# Side-chain replacements in a minibinder against a P-II nitrogen regulator

The starting design is a 73-residue minibinder that sets two helices and two strands against its target, a bacterial P-II family nitrogen regulator. All structures and outcomes here are model predictions, with no experimental measurement behind them.

Target sequence: MSELSKVEIITGMSKFTNLKAALSRAGVRGITVTQVLGCGIEKGTREYEVEEGYEMELLPKQQISIVVESDKVDEIVELVKQELYTGHIGDGKIFVYKIDNVIRVRTGDEGAEAL

Starting binder: GMLVTLNRRQMRRISRLFRREGQKFERAVREDPSLSPQQARDARAFARTVRRTELGLLNASKQTPALTIPVVQ

The two are predicted to dock like this:
């Protein structure tokens, strides 16, 4: 039974269309997309905000979650890096989690069969 | 994940940020001739989720003085 991993991508909303298309071409079938708030600190600008009890900078971001077999993770991560990379702050982050199982409620399928 | 508590002013400000991002996204999608029909459908569905979040925050600002939500880093 193949191990499974969840890949979670946090990035700017403008990246959605190209990223989804690239994941689809790579055979990723199911994704979950959620609107989230990102908490970031910009160097230099934030120094003066601390003195006044400034609000934490919260920016709209998207969170894209997919589950793949673990032997596909390196391919997917490299694909996502290529789609997101600009070299600037805000390119995003990729989180990879090992997961124990996936169960499709309708059929009872488990593991890779439930994907 | 960490939690932050927003007051009404912050809820309204963040709602406006989602509105601006959603409007930029919708314009970019509308003006991009290279999108396939499927890409356009996906983009419109995504824009609807952004609009829902915008409106949810605006409505919350009218119903409560404080809202505690998770944030990502």
């Amino acid at each position: 039974m193949s191990e499974l991993s969840k890949v979670e991508i946090i990035t700017g909303m403008s990246k959605f269309t190209n990223l989804k298309a690239a994941l689809s071409r790579a055979g990723v079938r199911g994704i979950t997309v959620t609107q989230v708030l990102g908490c970031g600190i910009e160097k230099g600008t934030r120094e003066y905000e601390v003195e006044e009890g400034y609000e934490m900078e919260l920016l709209p971001k998207q969170q894209i979650s997919i589950v793949v077999e673990s032997d596909k993770v390196d391919e997917i991560v490299e694909l996502v890096k290529q789609e997101l990379y600009t070299g600037h702050i805000g390119d995003g982050k990729i989180f990879v989690y090992k997961i124990d199982n996936v169960i499709r409620v309708r059929t009872g399928d488990e593991g890779a069969e439930a994907l | 994940g960490m939690l932050v508590t927003l007051n009404r002013r912050q809820m309204r400000r963040i709602s406006r940020l989602f509105r601006r991002e959603g409007q930029k996204f919708e314009r970019a999608v509308r003006e991009d001739p290279s999108l396939s029909p499927q890409q356009a459908r996906d983009a419109r569905a995504f824009a609807r989720t952004v609009r829902r979040t915008e409106l949810g925050l605006l409505n919350a600002s009218k119903q409560t003085p404080a809202l505690t939500i998770p944030v990502v880093q």

The binder's first helix lies across target L37, L58 and P60 and continues toward M13 and F16. Its second helix covers that same helical patch of the target, along with strand residues V33 and Q35. The first binder strand touches target M56, while the second forms backbone hydrogen bonds with target L37 and C39.

Each candidate is built from and compared with the parent sequence, meaning the best design up to that point. Replacements always refer to the binder.

## 1. I14Y

Binder I14, in the first helix, rests against target L37 and L58. With tyrosine here the design ranks far better and becomes the parent sequence.

Y14 touches the same leucines, so its partners alone do not explain the gain. A broad aromatic ring may cover them more fully than isoleucine does.

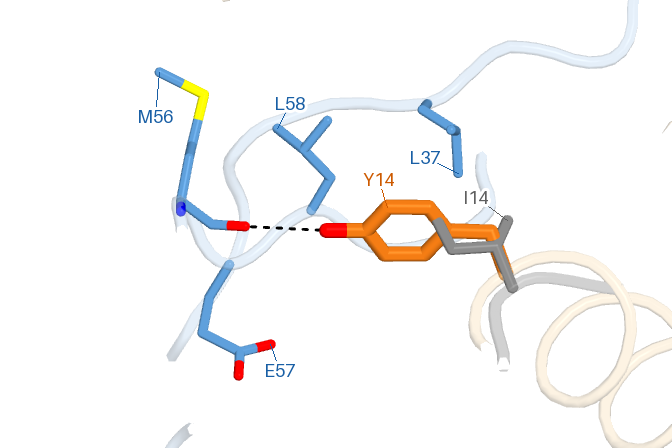
I14Y beside target L37 and L58, with the old side chain in gray, the new one in orange and target residues in blue. Dashes in these pictures mark polar contacts in a single prediction; the description keeps to bonds found in a majority of the models.

## 2. F18S

One turn along the helix, binder F18 spans target M13, Q35, L37 and P60. Serine is computed to be strongly unfavorable, and F18 stays.

The prediction cannot place this binder reliably, leaving no new contacts to interpret. A small polar side chain probably leaves a hole where the ring joined several mostly nonpolar surfaces.

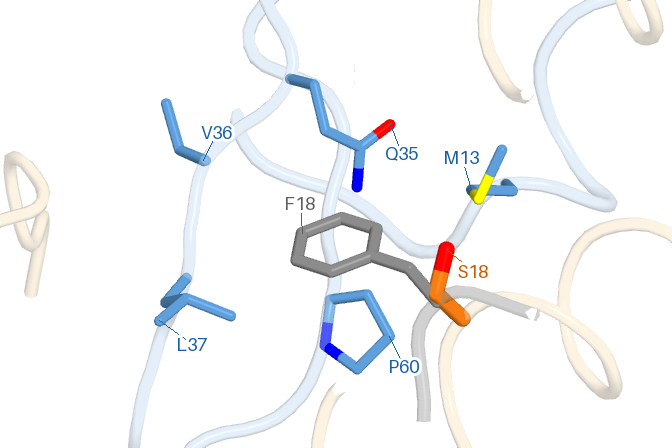
F18S among target M13, Q35, L37 and P60.

## 3. Y14M

Methionine replaces the binder tyrosine that lies against target L37 and L58. This candidate comes out far behind in the prediction, so Y14 is kept.

M14 reaches L37 but loses L58, and a new hydrogen bond from binder T53 to target Q35 does not compensate. In this parent sequence, a flexible chain seems a poor substitute for the ring's broad surface.

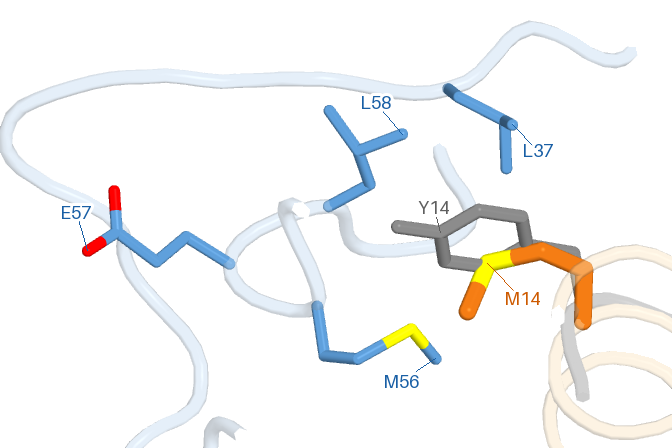
Y14M with target L37, M56, E57 and L58.

## 4. L57Y

Binder L57 sits in the second helix and has no consistent contact with the target. Tyrosine ranks better and is carried forward.

Y57 reaches target L37, while binder E21 gains contact with target M13. The longer aromatic side chain likely extends the interface around L37, a leucine already flanked by binder Y14 and F18.

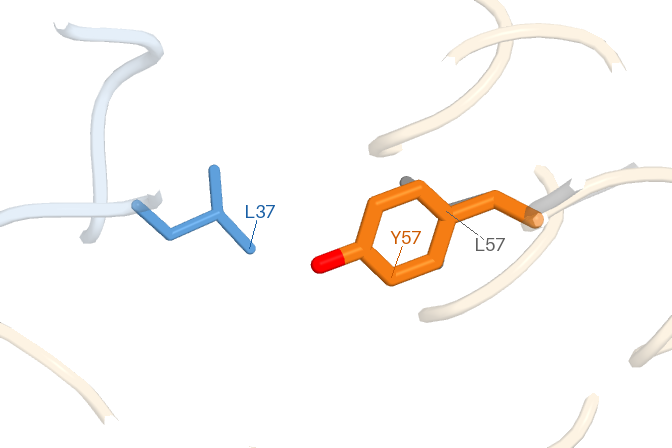
L57Y and target L37.

## 5. V29A + T49S

Binder V29, in the first helix, only grazes target T17, and T49, in the second, hydrogen-bonds to target Q35. The pair is computed to be favorable, and both replacements enter the parent sequence.

A29 has no lasting target contact, and S49 keeps the bond to Q35. Elsewhere, binder F25 picks up target M13, and binder T53 hydrogen-bonds to Q35. Smaller side chains may let the helices settle more closely, but neither replacement can be credited separately.

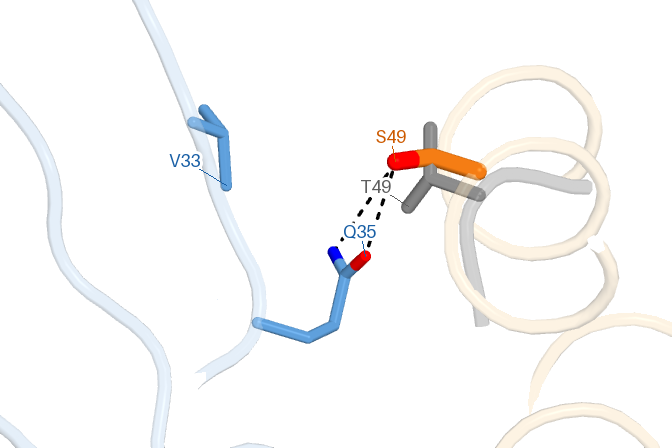
T49S next to target V33 and Q35.

## 6. F46V + V72K

Binder F46, in the second helix, nestles among target M13, F16, V33 and Q62. In the second strand, binder V72 touches target I10 and V36 while its backbone pairs with L37 and C39. The candidate ranks far worse and is dropped.

V46 reaches only F16. K72 keeps V36 and the backbone pairing and adds a hydrogen bond to target Q63, but loses I10. Binder Q39 also leaves target A21, and the T53 bond to target Q35 disappears. Reduced nonpolar packing at either replaced position could account for the result.

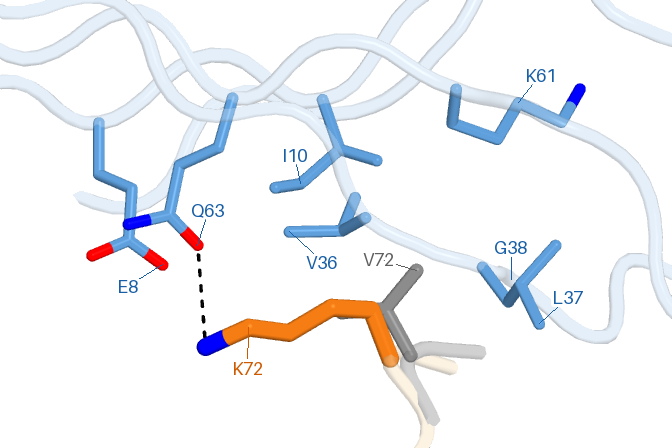
V72K near target I10, V36, L37 and Q63.

## 7. Y14I

This replacement restores the starting isoleucine. In the current parent sequence, binder Y14 contacts target L37 and L58 and also hydrogen-bonds to the L58 backbone. The two designs rank about level, and tyrosine stays.

I14 touches only L37. Binder R13 loses its salt bridge to target E57, while binder F25 gains target S14. Given the large gap in candidate 1, the value of tyrosine appears to depend on the surrounding sequence. Perhaps binder Y57, now also covering L37, makes a ring at position 14 less necessary.

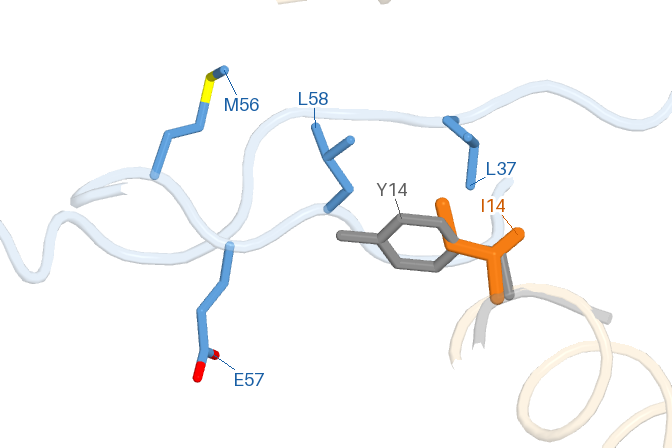
Y14I alongside target L37, E57 and L58.

## 8. Y14E

Glutamate takes the place of binder Y14, whose ring meets target L37 and L58 and which bonds to the L58 backbone. The prediction puts this candidate far behind, leaving the parent sequence unchanged.

E14 still touches both leucines, although binder D42 loses contact with target F16, and binder F46 with target Q62. The likely cost is holding a charged carboxylate against nonpolar side chains, which offer nothing in exchange for the water it sheds.

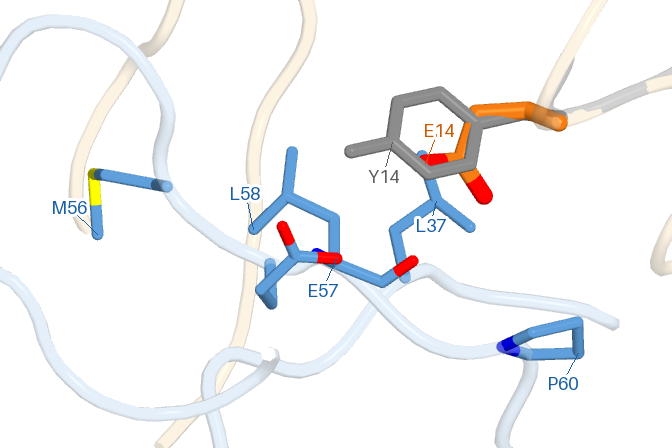
Y14E with target L37, E57, L58 and P60.

## 9. P70R

Binder P70, in the second strand, just brushes target L37. Arginine is computed to be roughly neutral and is not adopted.

R70 finds no regular partner on the target. The position probably lies too far toward the edge of the interface for even this sharp change in size and charge to matter.

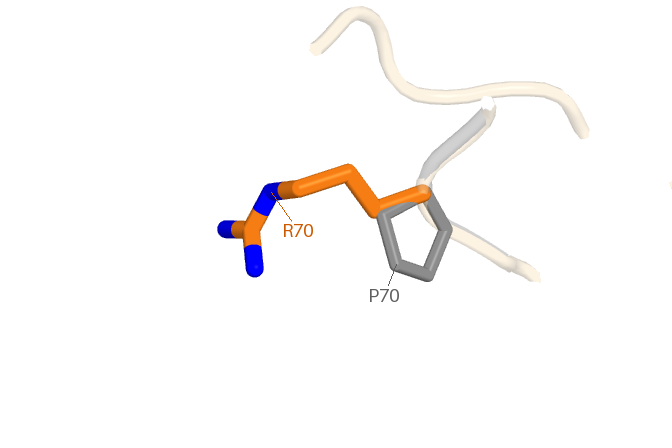
P70R, with no target residue near enough to be drawn.

## 10. V50I

In the second helix, binder V50 fits against target M13 and Q35. Isoleucine comes out about even in the prediction, so valine remains.

I50 keeps both partners, though the salt bridge from binder R13 to target E57 is lost. Both side chains are nonpolar and branch at the beta carbon, and that similar shape may be why the extra carbon is tolerated.

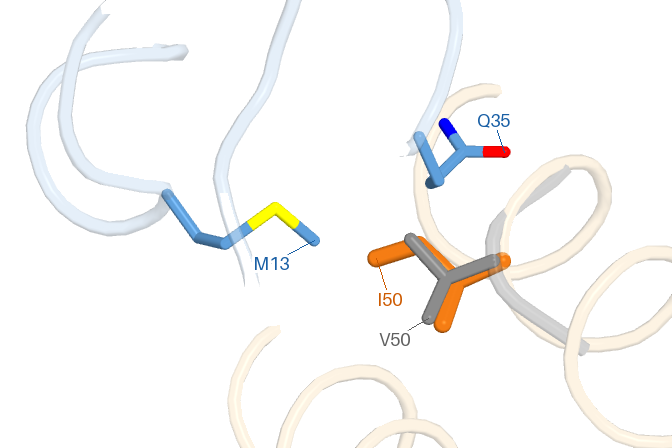
V50I facing target M13 and Q35.

## 11. Y14I + S15A

Binder Y14 engages target L37 and L58, including the L58 backbone, whereas its neighbor S15 makes no sustained target contact. Replacing both leaves the ranking essentially unchanged, and the parent sequence stands.

I14 again contacts only L37, and A15 stays clear of the target. This agrees with candidate 7 and suggests that serine versus alanine matters little at position 15.

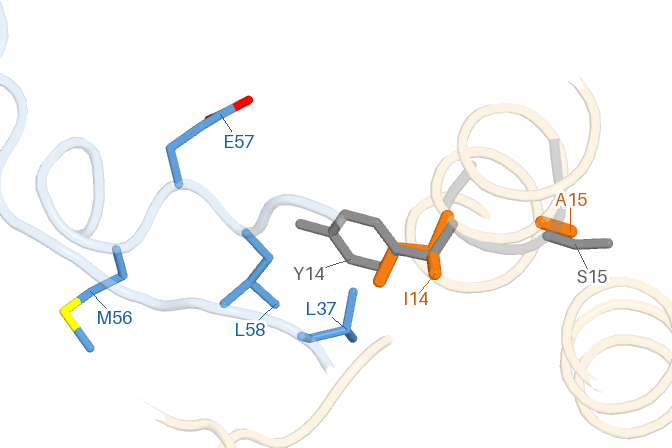
Y14I + S15A near target L37, M56, E57 and L58.

## 12. L6F + A43Q

Binder L6, in the first strand, lightly touches target L58, and A43, in the second helix, skims target F16 and T17. Together the replacements are computed to be highly unfavorable, and neither is kept.

Both new residues make contacts: F6 lies against target L37 and L58, and Q43 hydrogen-bonds to T17. However, binder R13 loses its salt bridge to target E57, Y14 its bond to the L58 backbone, and Q39 its contact with target A21. The added bulk may displace neighbors that were already well seated, although which replacement is responsible is unresolved.

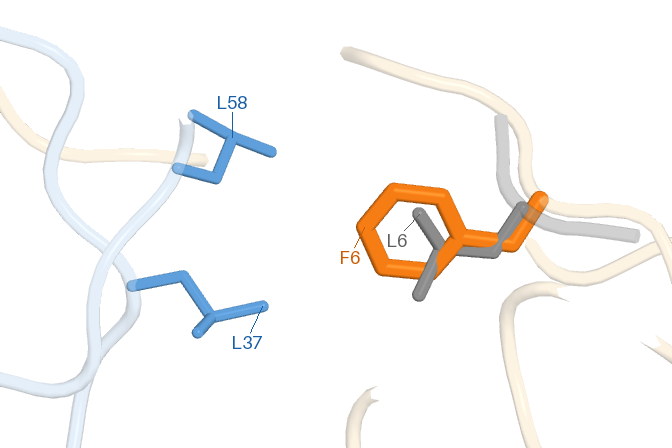
L6F beside target L37 and L58.

## 13. V50M + Y57F

Both positions lie in the binder's second helix, where V50 meets target M13 and Q35 and Y57 meets target L37. This combination ranks far worse than the parent sequence and is set aside.

No dependable bound arrangement emerges. Methionine might be too long for the space at position 50, or the tyrosine hydroxyl might matter at 57, and this pair cannot distinguish the two.

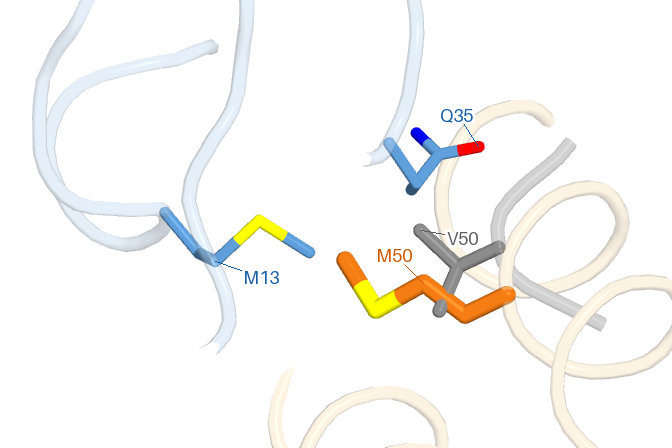
V50M with target M13 and Q35.

## 14. V50K + Y57F

Lysine now replaces binder V50 against target M13 and Q35, again with phenylalanine in place of Y57 beside target L37. The candidate falls far behind in the prediction, so the parent sequence holds.

Its placement is too uncertain for contacts to be read. Burying a long, charged side chain in a valine-sized space is a plausible penalty, but Y57F could contribute too.

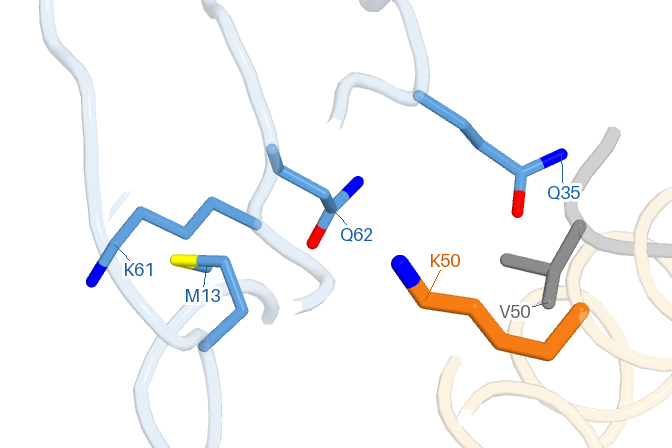
V50K among target M13, Q35, K61 and Q62.

## 15. F46M

Methionine replaces the binder ring that contacts target M13, F16, V33 and Q62. The result ranks about the same, and F46 is retained.

M46 keeps M13, F16 and V33. Binder Q39 trades contact with target T17 for a hydrogen bond to N18, while binder F18 and D42 lose their packing against target M13 and F16, respectively. A long nonpolar chain apparently fills this site adequately, with a reach that valine lacks in candidate 6.

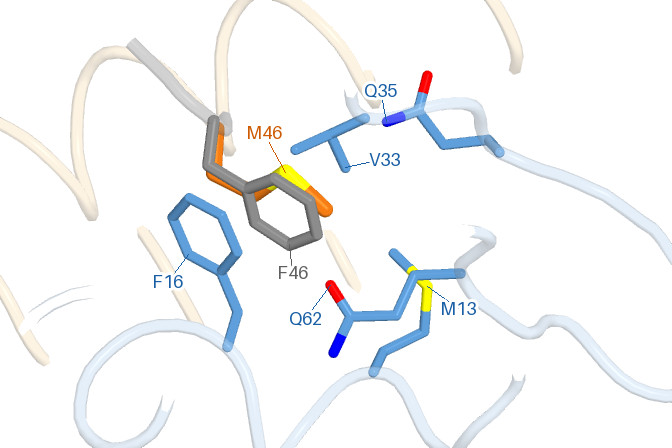
F46M surrounded by target M13, F16, V33 and Q62.

## 16. V50M

Here binder V50, against target M13 and Q35, becomes methionine while Y57 stays in place. The replacement is computed to be strongly unfavorable and is not carried forward.

M50 touches the same partners, and the only contact lost is between binder D42 and target F16, which hardly explains so large a drop. Since isoleucine is tolerated, the site probably prefers a compact, branched shape. V50M alone could account for candidate 13, so the effect of Y57F remains unknown.

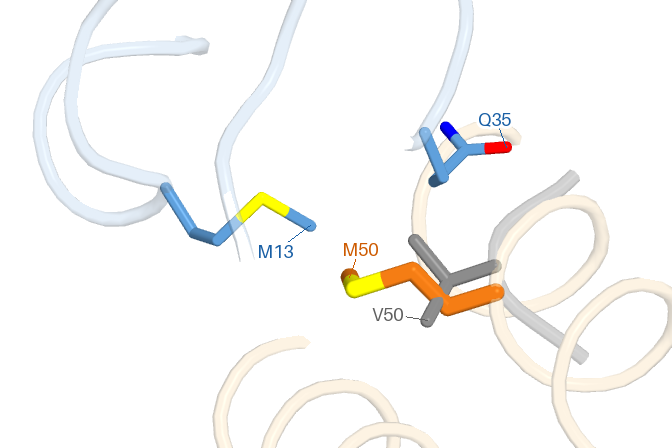
V50M as a single replacement, next to target M13 and Q35.

## The best-ranked design and what this target favors

Candidate 5, carrying I14Y + V29A + T49S + L57Y, is the overall best. It ranks far better than the start, and its interface is predicted with confidence.

Final binder: GMLVTLNRRQMRRYSRLFRREGQKFERAAREDPSLSPQQARDARAFARSVRRTELGYLNASKQTPALTIPVVQ

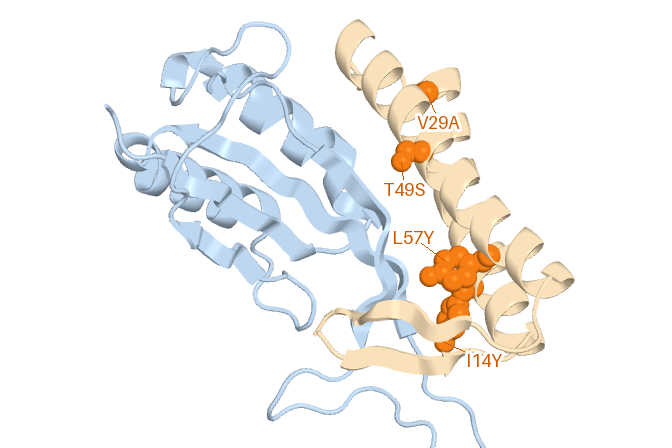
The whole final complex, with the target in pale blue, the binder in pale orange and the side chains of I14Y + V29A + T49S + L57Y as orange spheres.

The predictions favor broad nonpolar coverage of target L37, L58 and P60, supplied here by binder F18 and tyrosines at 14 and 57. Isoleucine matches tyrosine at 14 only in the later parent sequence, which includes A29, S49 and Y57. Around target M13 and F16, they favor a large hydrophobic residue at binder 46, either phenylalanine or methionine, and a compact valine or isoleucine at 50.

In the best-ranked model, the hydroxyl-bearing binder residues S49 and T53 hydrogen-bond to target Q35, and binder V72 combines backbone pairing with packing against target I10 and V36. Binder R9, R13 and D42 add salt bridges to target E55, E57 and K20, respectively, though none is varied here. Binder positions 15 and 70 tolerate the replacements tried.

The predictions argue against serine at binder 18, glutamate at 14, methionine at 50 and, at least in the earlier parent sequence, methionine at 14. F46V + V72K, L6F + A43Q and V50K + Y57F are disfavored as pairs. Touching the same target residues, or new ones, is not enough: the predictions appear to reward side chains whose shape and polarity suit the site.